# Reading an Antibody Interface, Mutation by Mutation

The target is a bacterial DUF3781 domain-containing protein.

Target sequence: MNKEILLSNIDKIHTTKMGMDRIKKNLKLNTNDIIEYCKNKILDKNCNIYKQGKNWYCEINNIRITINAYSYTIITSHTIH

Starting antibody Fv, with its heavy chain (HC) and light chain (LC) each numbered sequentially: VH: QVQLQESGPGLVKPSETLSLTCTVSGFSITGYHWHWVRQAPGKGLEWLGVIDEDGKKNYNTPFTSRLTISVDTSKNQFSLKLSSVTAADTAVYYCAREKLQALAHWGQGTLVTVSS VL: EIVLTQSPDFQSVTPKEKVTITCRASQSARIGLHWYQQKPDQSPKLLIKHRNKLLSGIPSRFSGSGSGTDFTLTINSLEAEDAATYYCQQSESYIETFGQGTKLEIK

A model of the two together, with the target as the first chain:
């Protein structure tokens, strides 16, 4: 229920050029469309989505994507061990 | 602009393998979700399967033993192989690119007829 | 996995009428329900994604609504060019499915 707010606003998710380069490096991605990759992970039914403080946390397949709940900006993306 | 074009033989004999290729233009194939969908003459759309951004494949249940979806990144193509075909496999075959779970871009479709 | 049942299978309609097509899912599809239009001898065209998000370039007479297992596509003032077959599709399951289709013809 809380996560439906984020999912309904999936099209607003964005980051900076520098943020895209960091995400690509941190997650070791080969794709050119970093934002679509992240959105696909967030939309996956096995993605655990919860809000804590001012951020959404999206966890799937040992990946965590952190999104500011006001701006929909991806703050960080990295693997979890 | 993303452009998708199906290609392959239009006629396949029963018991043989149907083989199709989707050529992707204007977009790198790497890291996206690519689907095959078919439509028998006068019938509805039937989802066949997908290959996702991590190379994972999901096939519709009736096709799990006969269907193979693969990607050739050097040619920017993905393909379909359907083994042991019968007349029931006669259909227009579409390739499609997913955009955030919805099938936003479709090829023109190619008719494959299974006949002796 | 998730079966989509559309209603009606077929409808003959008069221009300017409001048309409602329903799609019922055997399990909840959450937001993963999409609508396509297919005209004769053409590829399907995405109209609405995620139950109610109209694609750019699609006329505003098209709208979508629904929750849980019950979804609708509405055409508020039918035009002759809207004669087509309409499909719902779910992406919630890893095994995706289409509804059987609803054919609209002009009287």
């Amino acid at each position: 229920m809380n996560k439906e707010i984020l999912l309904s606003n999936i099209d607003k998710i964005h980051t900076t050029k520098m943020g895209m380069d960091r995400i690509k490096k941190n997650l070791k991605l080969n794709t050119n469309d970093i934002i679509e990759y992240c959105k696909n992970k967030i939309l996956d039914k096995n993605c655990n989505i919860y809000k804590q403080g001012k951020n959404w946390y999206c966890e799937i397949n040992n990946i965590r994507i952190t999104i500011n709940a006001y701006s929909y900006t991806i703050i960080t993306s990295h693997t979890i061990h | 602009q993303v452009q998708l074009q199906e290609s392959g033989p239009g006629l396949v004999k029963p018991s043989e393998t149907l083989s199709l290729t989707c050529t992707v233009s204007g977009f790198s194939i790497t890291g996206y979700h690519w689907h095959w969908v078919r439509q028998a003459p006068g019938k509805g759309l039937e989802w066949l399967g997908v290959i996702d951004e991590d190379g994972k494949k999901n096939y519709n249940t009736p096709f799990t033993s006969r269907l193979t979806i693969s990607v050739d990144t050097s040619k920017n193509q993905f393909s379909l192989k359907l083994s042991s075909v019968t007349a029931a496999d006669t259909a227009v075959y579409y390739c499609a690119r997913e955009k955030l779970q919805a099938l936003a871009h479709w090829g023109q479709g190619t008719l494959v007829t299974v006949s002796s | 996995e998730i079966v989509l049942t559309q209603s009606p299978d077929f409808q003959s309609v008069t221009p300017k009428e409001k048309v409602t097509i329903t799609c019922r899912a055997s399990q909840s599809a959450r937001i993963g329900l999409h609508w396509y239009q297919q005209k004769p001898d053409q590829s399907p065209k995405l109209l609405i994604k995620h139950r109610n998000k109209l694609l750019s370039g699609i006329p505003s007479r098209f709208s979508g609504s629904g929750s849980g297992t019950d979804f609708t596509l509405t055409i508020n003032s039918l035009e002759a060019e809207d004669a087509a077959t309409y499909y719902c599709q779910q992406s919630e399951s890893y095994i995706e499915t289409f509804g059987q289709g609803t054919k609209l013809e002009i009287k």

All structures and binding outcomes here are computed predictions, not measurements.

## Trial 1

LC Tyr94, in CDR-L3, hydrogen-bonds to target Asp44 and Asn46 and rests against Asp44 and Lys45. If you try LC Y94W, what do you anticipate for binding?

A large predicted decline, so the starting design remains the baseline. The variant cannot be placed reliably on the target. Tryptophan is bulkier and lacks tyrosine's hydroxyl, so it probably suits this target loop poorly.

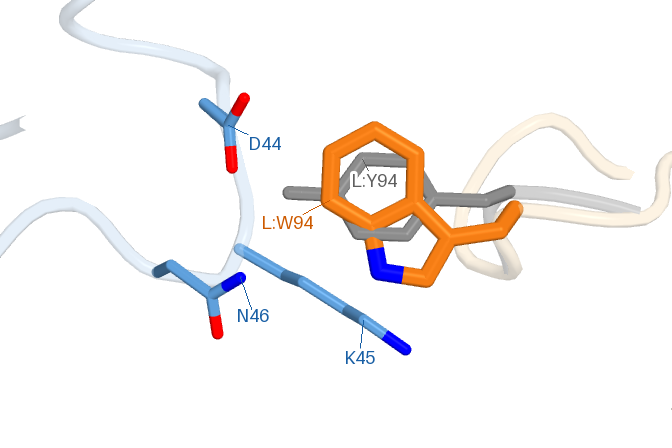
LC Y94W is overlaid on the earlier pose, with the old side chain gray, the new one orange, and target Asp44, Lys45 and Asn46 blue. In every panel, a dashed line is a polar contact in that particular model; a bond that most other predictions lack is treated as absent in the text.

## Trial 2

HC Thr30 and His33, in CDR-H1, touch target Asn30 and Asn40 respectively, while LC Glu92 grazes target Lys45. What does HC T30I/H33N with LC E92D do to the strength of the complex?

Nothing notable is predicted, and the baseline stays. HC Ile30 makes no lasting contact, HC Asn33 hydrogen-bonds to target Asp44, and LC Asp92 remains marginal. The binder shifts, gaining contacts with target Glu36 but losing a salt bridge to target Lys41. Gains and losses may cancel.

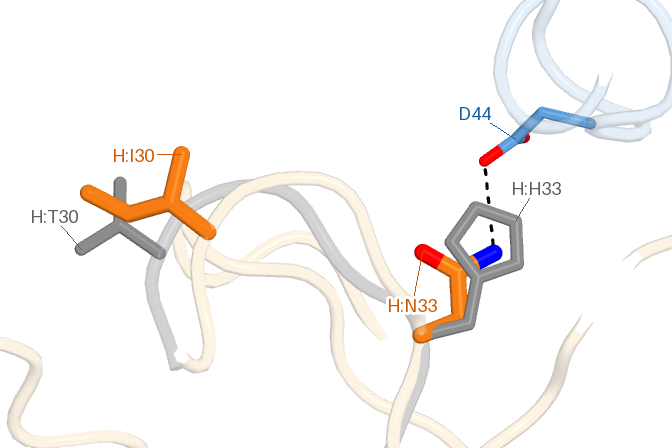
HC T30I/H33N is shown with target Asp44, the old binder overlaid on the new pose.

## Trial 3

HC Leu100, in CDR-H3, lies against target Lys39 and Leu43 on a helix. With HC L100M, would the binder hold on more firmly?

No, far less firmly by prediction, and leucine stays. No dependable binding arrangement emerges. Methionine is also hydrophobic, so its longer, more flexible chain may be the difficulty.

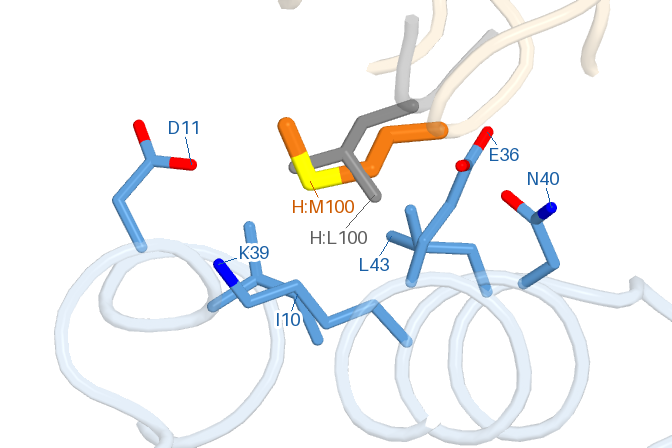
HC L100M is shown with target Glu36, Lys39 and Leu43.

## Trial 4

The same HC Leu100, beside target Lys39 and Leu43, now becomes valine. Does HC L100V leave binding better or worse than the baseline?

Better, the prediction says, and this becomes the baseline. HC Val100 sits against target Glu36 and Lys39, while LC Arg30 replaces HC Gln101 as hydrogen-bond partner to the backbone of target Leu43. A compact side chain probably settles more easily against the helix.

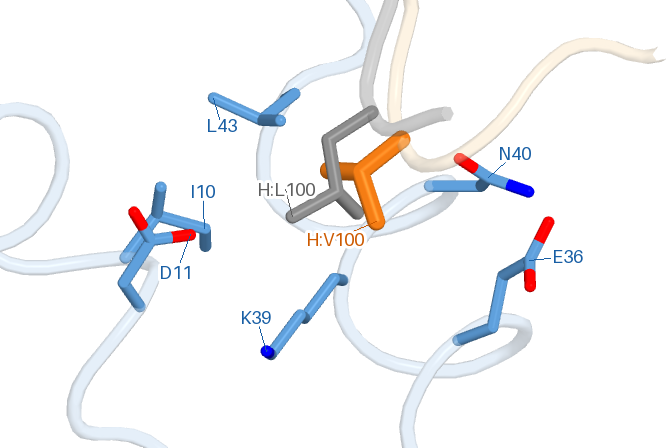
HC L100V appears with target Glu36, Lys39 and Leu43.

## Trial 5

HC Gly31, in CDR-H1, only brushes target Thr31. What outcome would you expect from HC G31F?

A predicted decline, so glycine stays. HC Phe31 does lie against target Asn30 and Thr31, but added contact need not help. The ring may crowd this loop, or the binder may need glycine's backbone freedom.

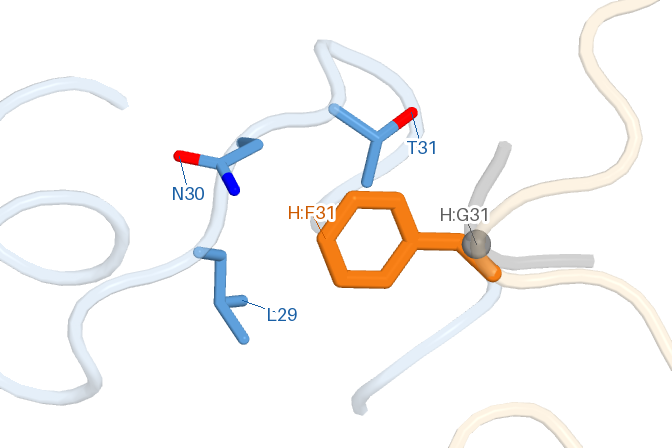
HC G31F is shown with target Leu29, Asn30 and Thr31.

## Trial 6

HC Asp54 forms a salt bridge with target Lys41, LC Arg51 hydrogen-bonds to target Ser8, and LC Tyr94 holds the target's Asp44–Asn46 loop. How does HC D54N with LC R51K/Y94E affect the complex?

It is predicted to weaken it greatly, and the baseline stands. No reliable pose is found. Asparagine cannot keep the salt bridge, and glutamate may repel target Asp44, but the blame cannot be apportioned.

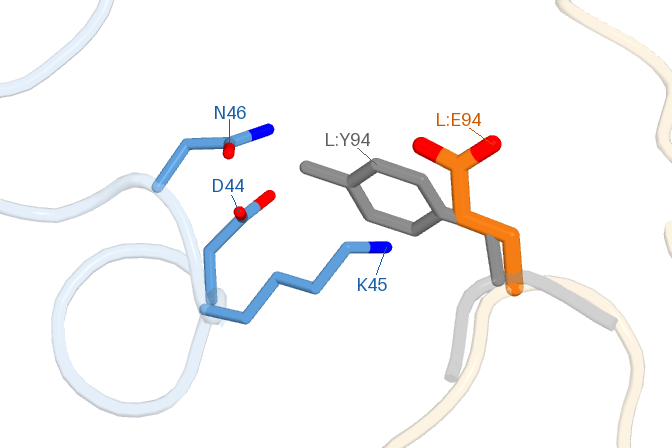
LC Y94E appears with target Asp44, Lys45 and Asn46.

## Trial 7

HC Tyr32, in CDR-H1, hydrogen-bonds to target Thr31 and leans on target Asp33 and Glu36. Would HC Y32K give a firmer hold?

Yes, a far firmer predicted hold, and the mutation joins the baseline. HC Lys32 forms a salt bridge with target Asp33. A positive charge probably complements this acidic patch better than a neutral ring does.

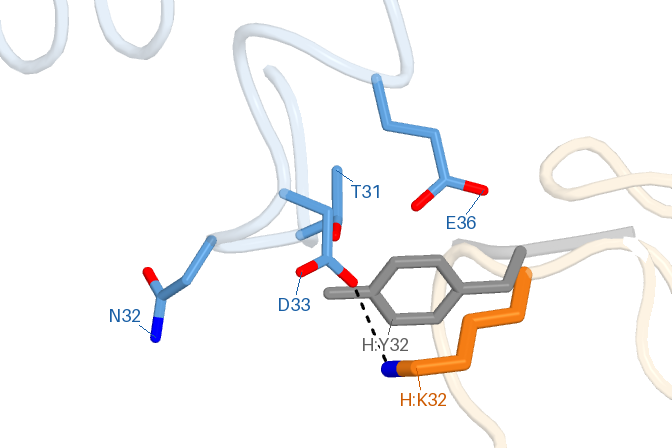
HC Y32K is shown with target Thr31, Asp33 and Glu36.

## Trial 8

LC Tyr94 still hydrogen-bonds to target Asp44 and Asn46 and lies along their loop. Is binding better or worse with LC Y94S?

Much worse in the prediction, so tyrosine stays. LC Ser94 has no stable contact, and LC Lys49 loses its salt bridge to target Asp11. Serine keeps a hydroxyl but presumably lacks the reach and packing surface that the ring supplies.

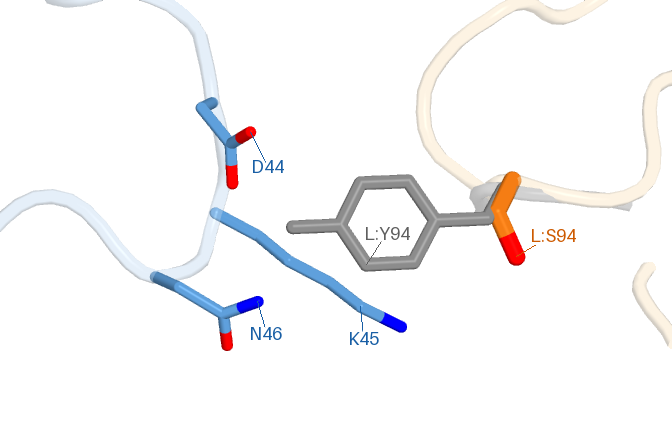
LC Y94S appears with target Asp44, Lys45 and Asn46.

## Trial 9

HC Val100 nestles against target Glu36 and Lys39. If you try HC V100H, what do you anticipate?

A steep predicted decline, and valine stays. HC His100 still touches target Lys39 and adds a hydrogen bond to target Asp11. Despite some gains elsewhere, LC Arg30 and Ile31 lose target Leu43, and LC Arg51 loses its bond to target Ser8. The larger, polar ring seems to unsettle the light chain's fit.

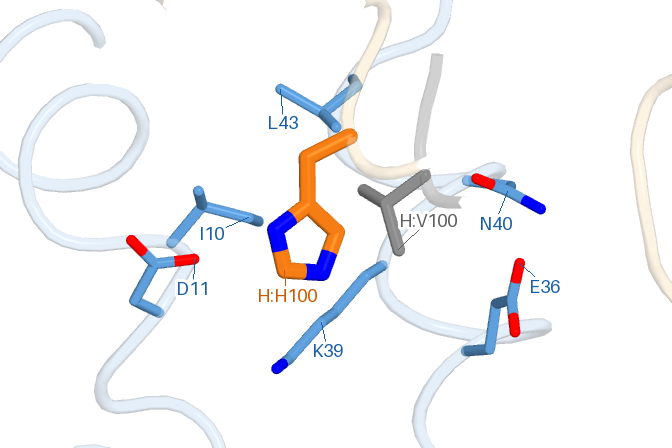
HC V100H is shown with target Asp11, Glu36, Lys39 and Leu43.

## Trial 10

HC Thr30 skims target Asn30 and Thr31, HC Val100 meets target Glu36 and Lys39, and LC Tyr94 bonds to target Asp44 and Asn46. What does HC T30V/V100I with LC Y94W do to the complex?

It sharply weakens predicted binding, and none of it is kept. HC Val30 touches target Asn30 and HC Ile100 also reaches target Ile10, but light-chain contacts with target Leu43 disappear. LC Trp94 rests on target Lys45 and Asn46 without tyrosine's hydrogen bonds. Trial 1 makes tryptophan a likely contributor.

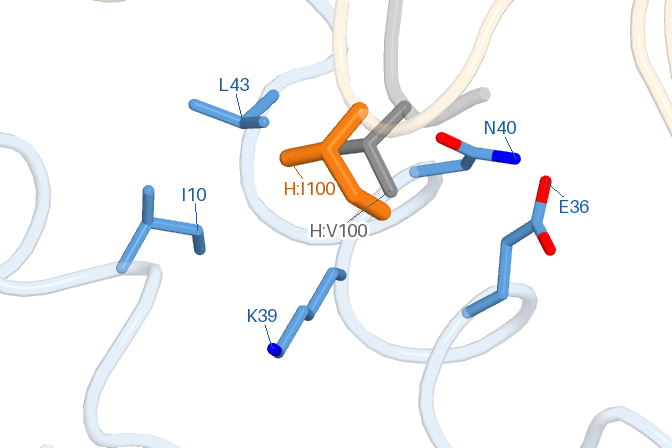
HC V100I appears with target Ile10, Glu36 and Lys39.

## Trial 11

LC Arg30, in CDR-L1, touches target Leu7 and bonds to the backbone of target Leu43, but sits near the target's like-charged Lys3. HC Glu98 grazes target Glu36 and Asn40, and LC Glu92 grazes target Lys45. Would HC E98H with LC R30V/E92Q tighten the hold?

No, the predicted hold is far looser, and the baseline remains. HC His98 and LC Gln92 stay peripheral, while LC Val30 loses steady contact. Other contacts with target Ser8, Glu36 and Leu43 go too, despite gains in CDR-H1 and CDR-H2. Arginine's contacts may outweigh its charge repulsion, though this trial does not isolate it.

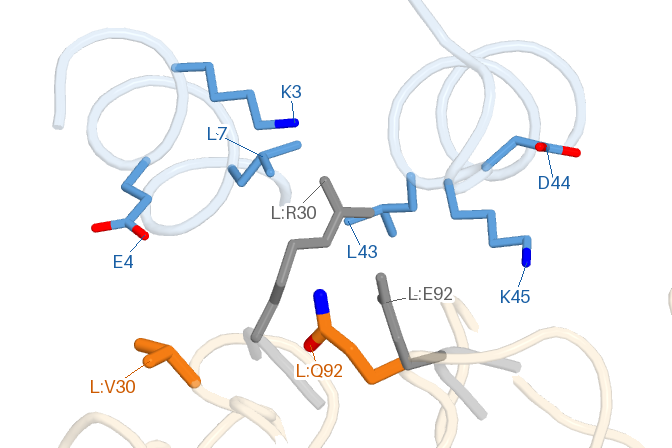
LC R30V/E92Q is shown with target Lys3, Leu7, Leu43 and Lys45.

## Trial 12

HC Gly31 brushes target Thr31 and Asp33, HC Gln101 rests on target Leu43, and LC Glu92 just reaches target Lys45. Does HC G31L/Q101V with LC E92Y leave binding better or worse?

Far worse, as computed, so all are dropped. With no trustworthy pose, contacts cannot explain the result. Bulk at HC position 31 is one suspect, given trial 5.

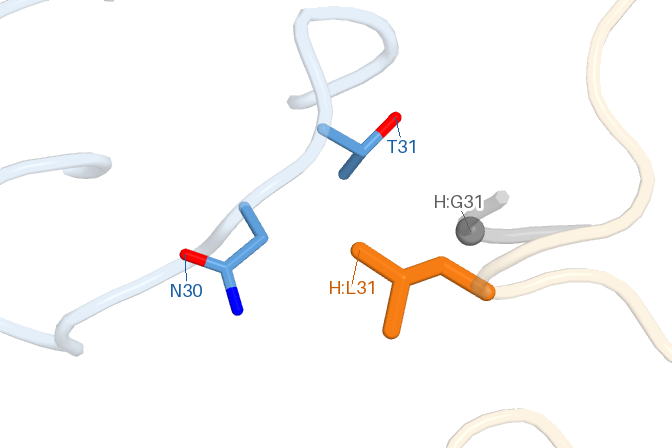
HC G31L appears with target Asn30 and Thr31.

## Trial 13

HC Arg97 forms a salt bridge with target Glu36, which HC Lys99 lightly touches, and LC Tyr94 bonds to target Asp44 and Asn46. What would you expect from HC R97S/K99I with LC Y94F?

A large predicted decline, leaving the baseline unchanged. The binder's placement becomes uncertain. Removing positive charge near target Glu36 could be costly, as could losing tyrosine's hydroxyl, but these effects cannot be separated here.

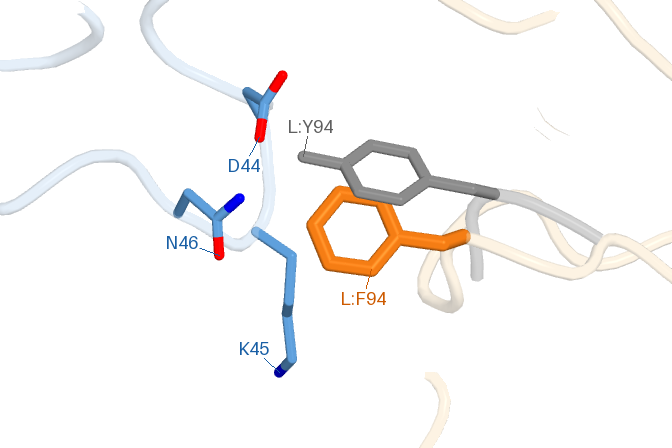
LC Y94F is shown with target Asp44, Lys45 and Asn46.

## Trial 14

HC Asp54 pairs with target Lys41, LC Ile31 lies against target Leu7 and Leu43, and LC Lys53 skims target Ser8 and Asp11. How does HC D54K with LC I31R/K53N change the strength of the complex?

The modelled complex is much weaker, and the baseline stands. No convincing pose emerges. Plausibly the new lysine repels target Lys41, or the arginine puts a charge against greasy leucines.

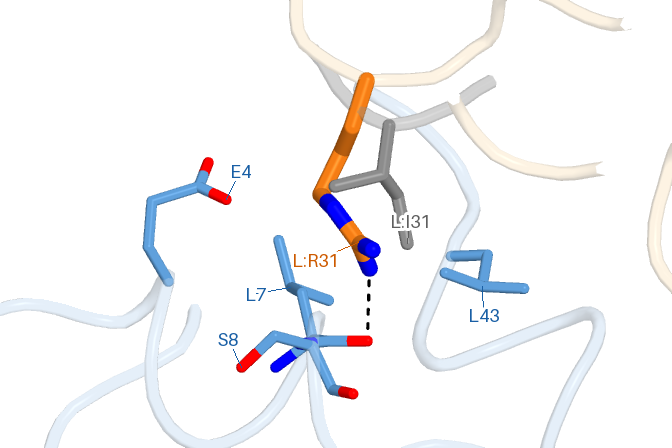
LC I31R appears with target Glu4, Leu7, Ser8 and Leu43.

## Trial 15

HC His33 rests against target Asn40, while HC Trp34 and LC Ala29 make no consistent target contact. With HC H33R/W34F and LC A29V, would the binder hold on more firmly?

Yes, more firmly by prediction, and all three enter the baseline. HC Arg33 still meets target Asn40, and the other two remain out of contact. HC Thr30 now lies against target Asn30 and makes a backbone hydrogen bond with target Thr31, and HC Lys32 adds packing against target Asp33, although HC Val100 loses target Glu36. CDR-H1 may be seated better, but no single mutation can take the credit.

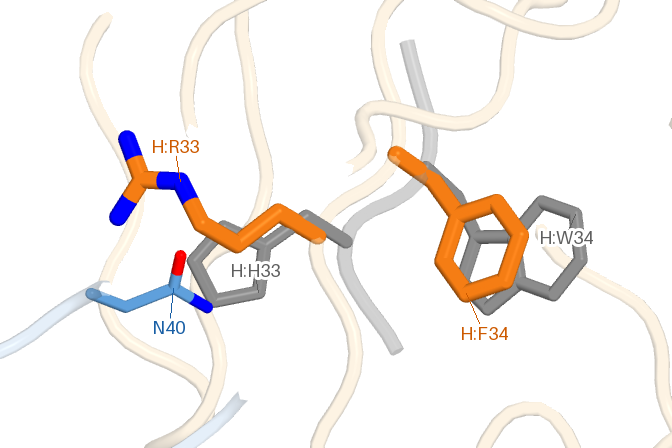
HC H33R/W34F is shown with target Asn40.

## What the target wants

The best design overall carries HC Y32K/H33R/W34F/L100V and LC A29V. It is predicted to bind far better than the starting antibody, with a confidently modelled interface.

Final sequence: VH: QVQLQESGPGLVKPSETLSLTCTVSGFSITGKRFHWVRQAPGKGLEWLGVIDEDGKKNYNTPFTSRLTISVDTSKNQFSLKLSSVTAADTAVYYCAREKVQALAHWGQGTLVTVSS VL: EIVLTQSPDFQSVTPKEKVTITCRASQSVRIGLHWYQQKPDQSPKLLIKHRNKLLSGIPSRFSGSGSGTDFTLTINSLEAEDAATYYCQQSESYIETFGQGTKLEIK

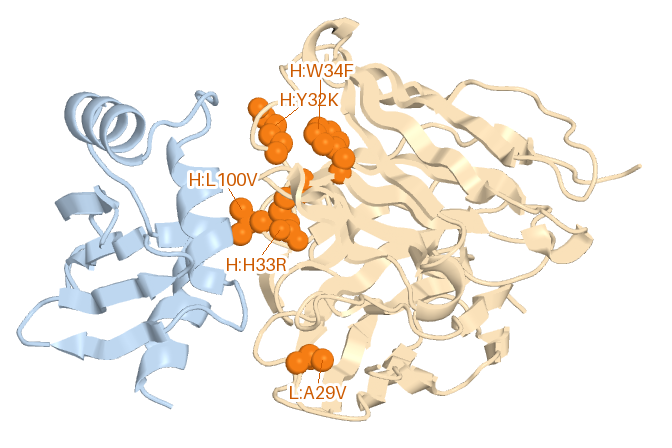
The final complex shows the target in pale blue, the binder in pale orange, and side chains changed from the start as orange spheres.

The predictions favor matched charges, most clearly lysine at HC position 32 opposite target Asp33. HC Arg97, LC Lys49 and LC Arg51 likewise pair with target Glu36, Asp11 and Glu4 respectively, while HC Glu53 and Asp54 meet target Lys41.

They also favor compact valine at HC position 100 beside target Lys39, and tyrosine at LC position 94, offering both ring and hydroxyl to the target's Asp44–Asn46 loop. Hydrophobic LC Ile31 and long, hydrogen-bonding LC Arg30 cover target Leu7 and Leu43, and HC Arg33 covers target Asn40, though these positions are tested only in combinations.

The predictions disfavor bulk at HC position 31, larger side chains at HC position 100 and every tested replacement of LC Tyr94. Combinations that replace salt-bridging residues also fare poorly. An extra contact is no guarantee of better predicted binding, especially when it disturbs those already in place.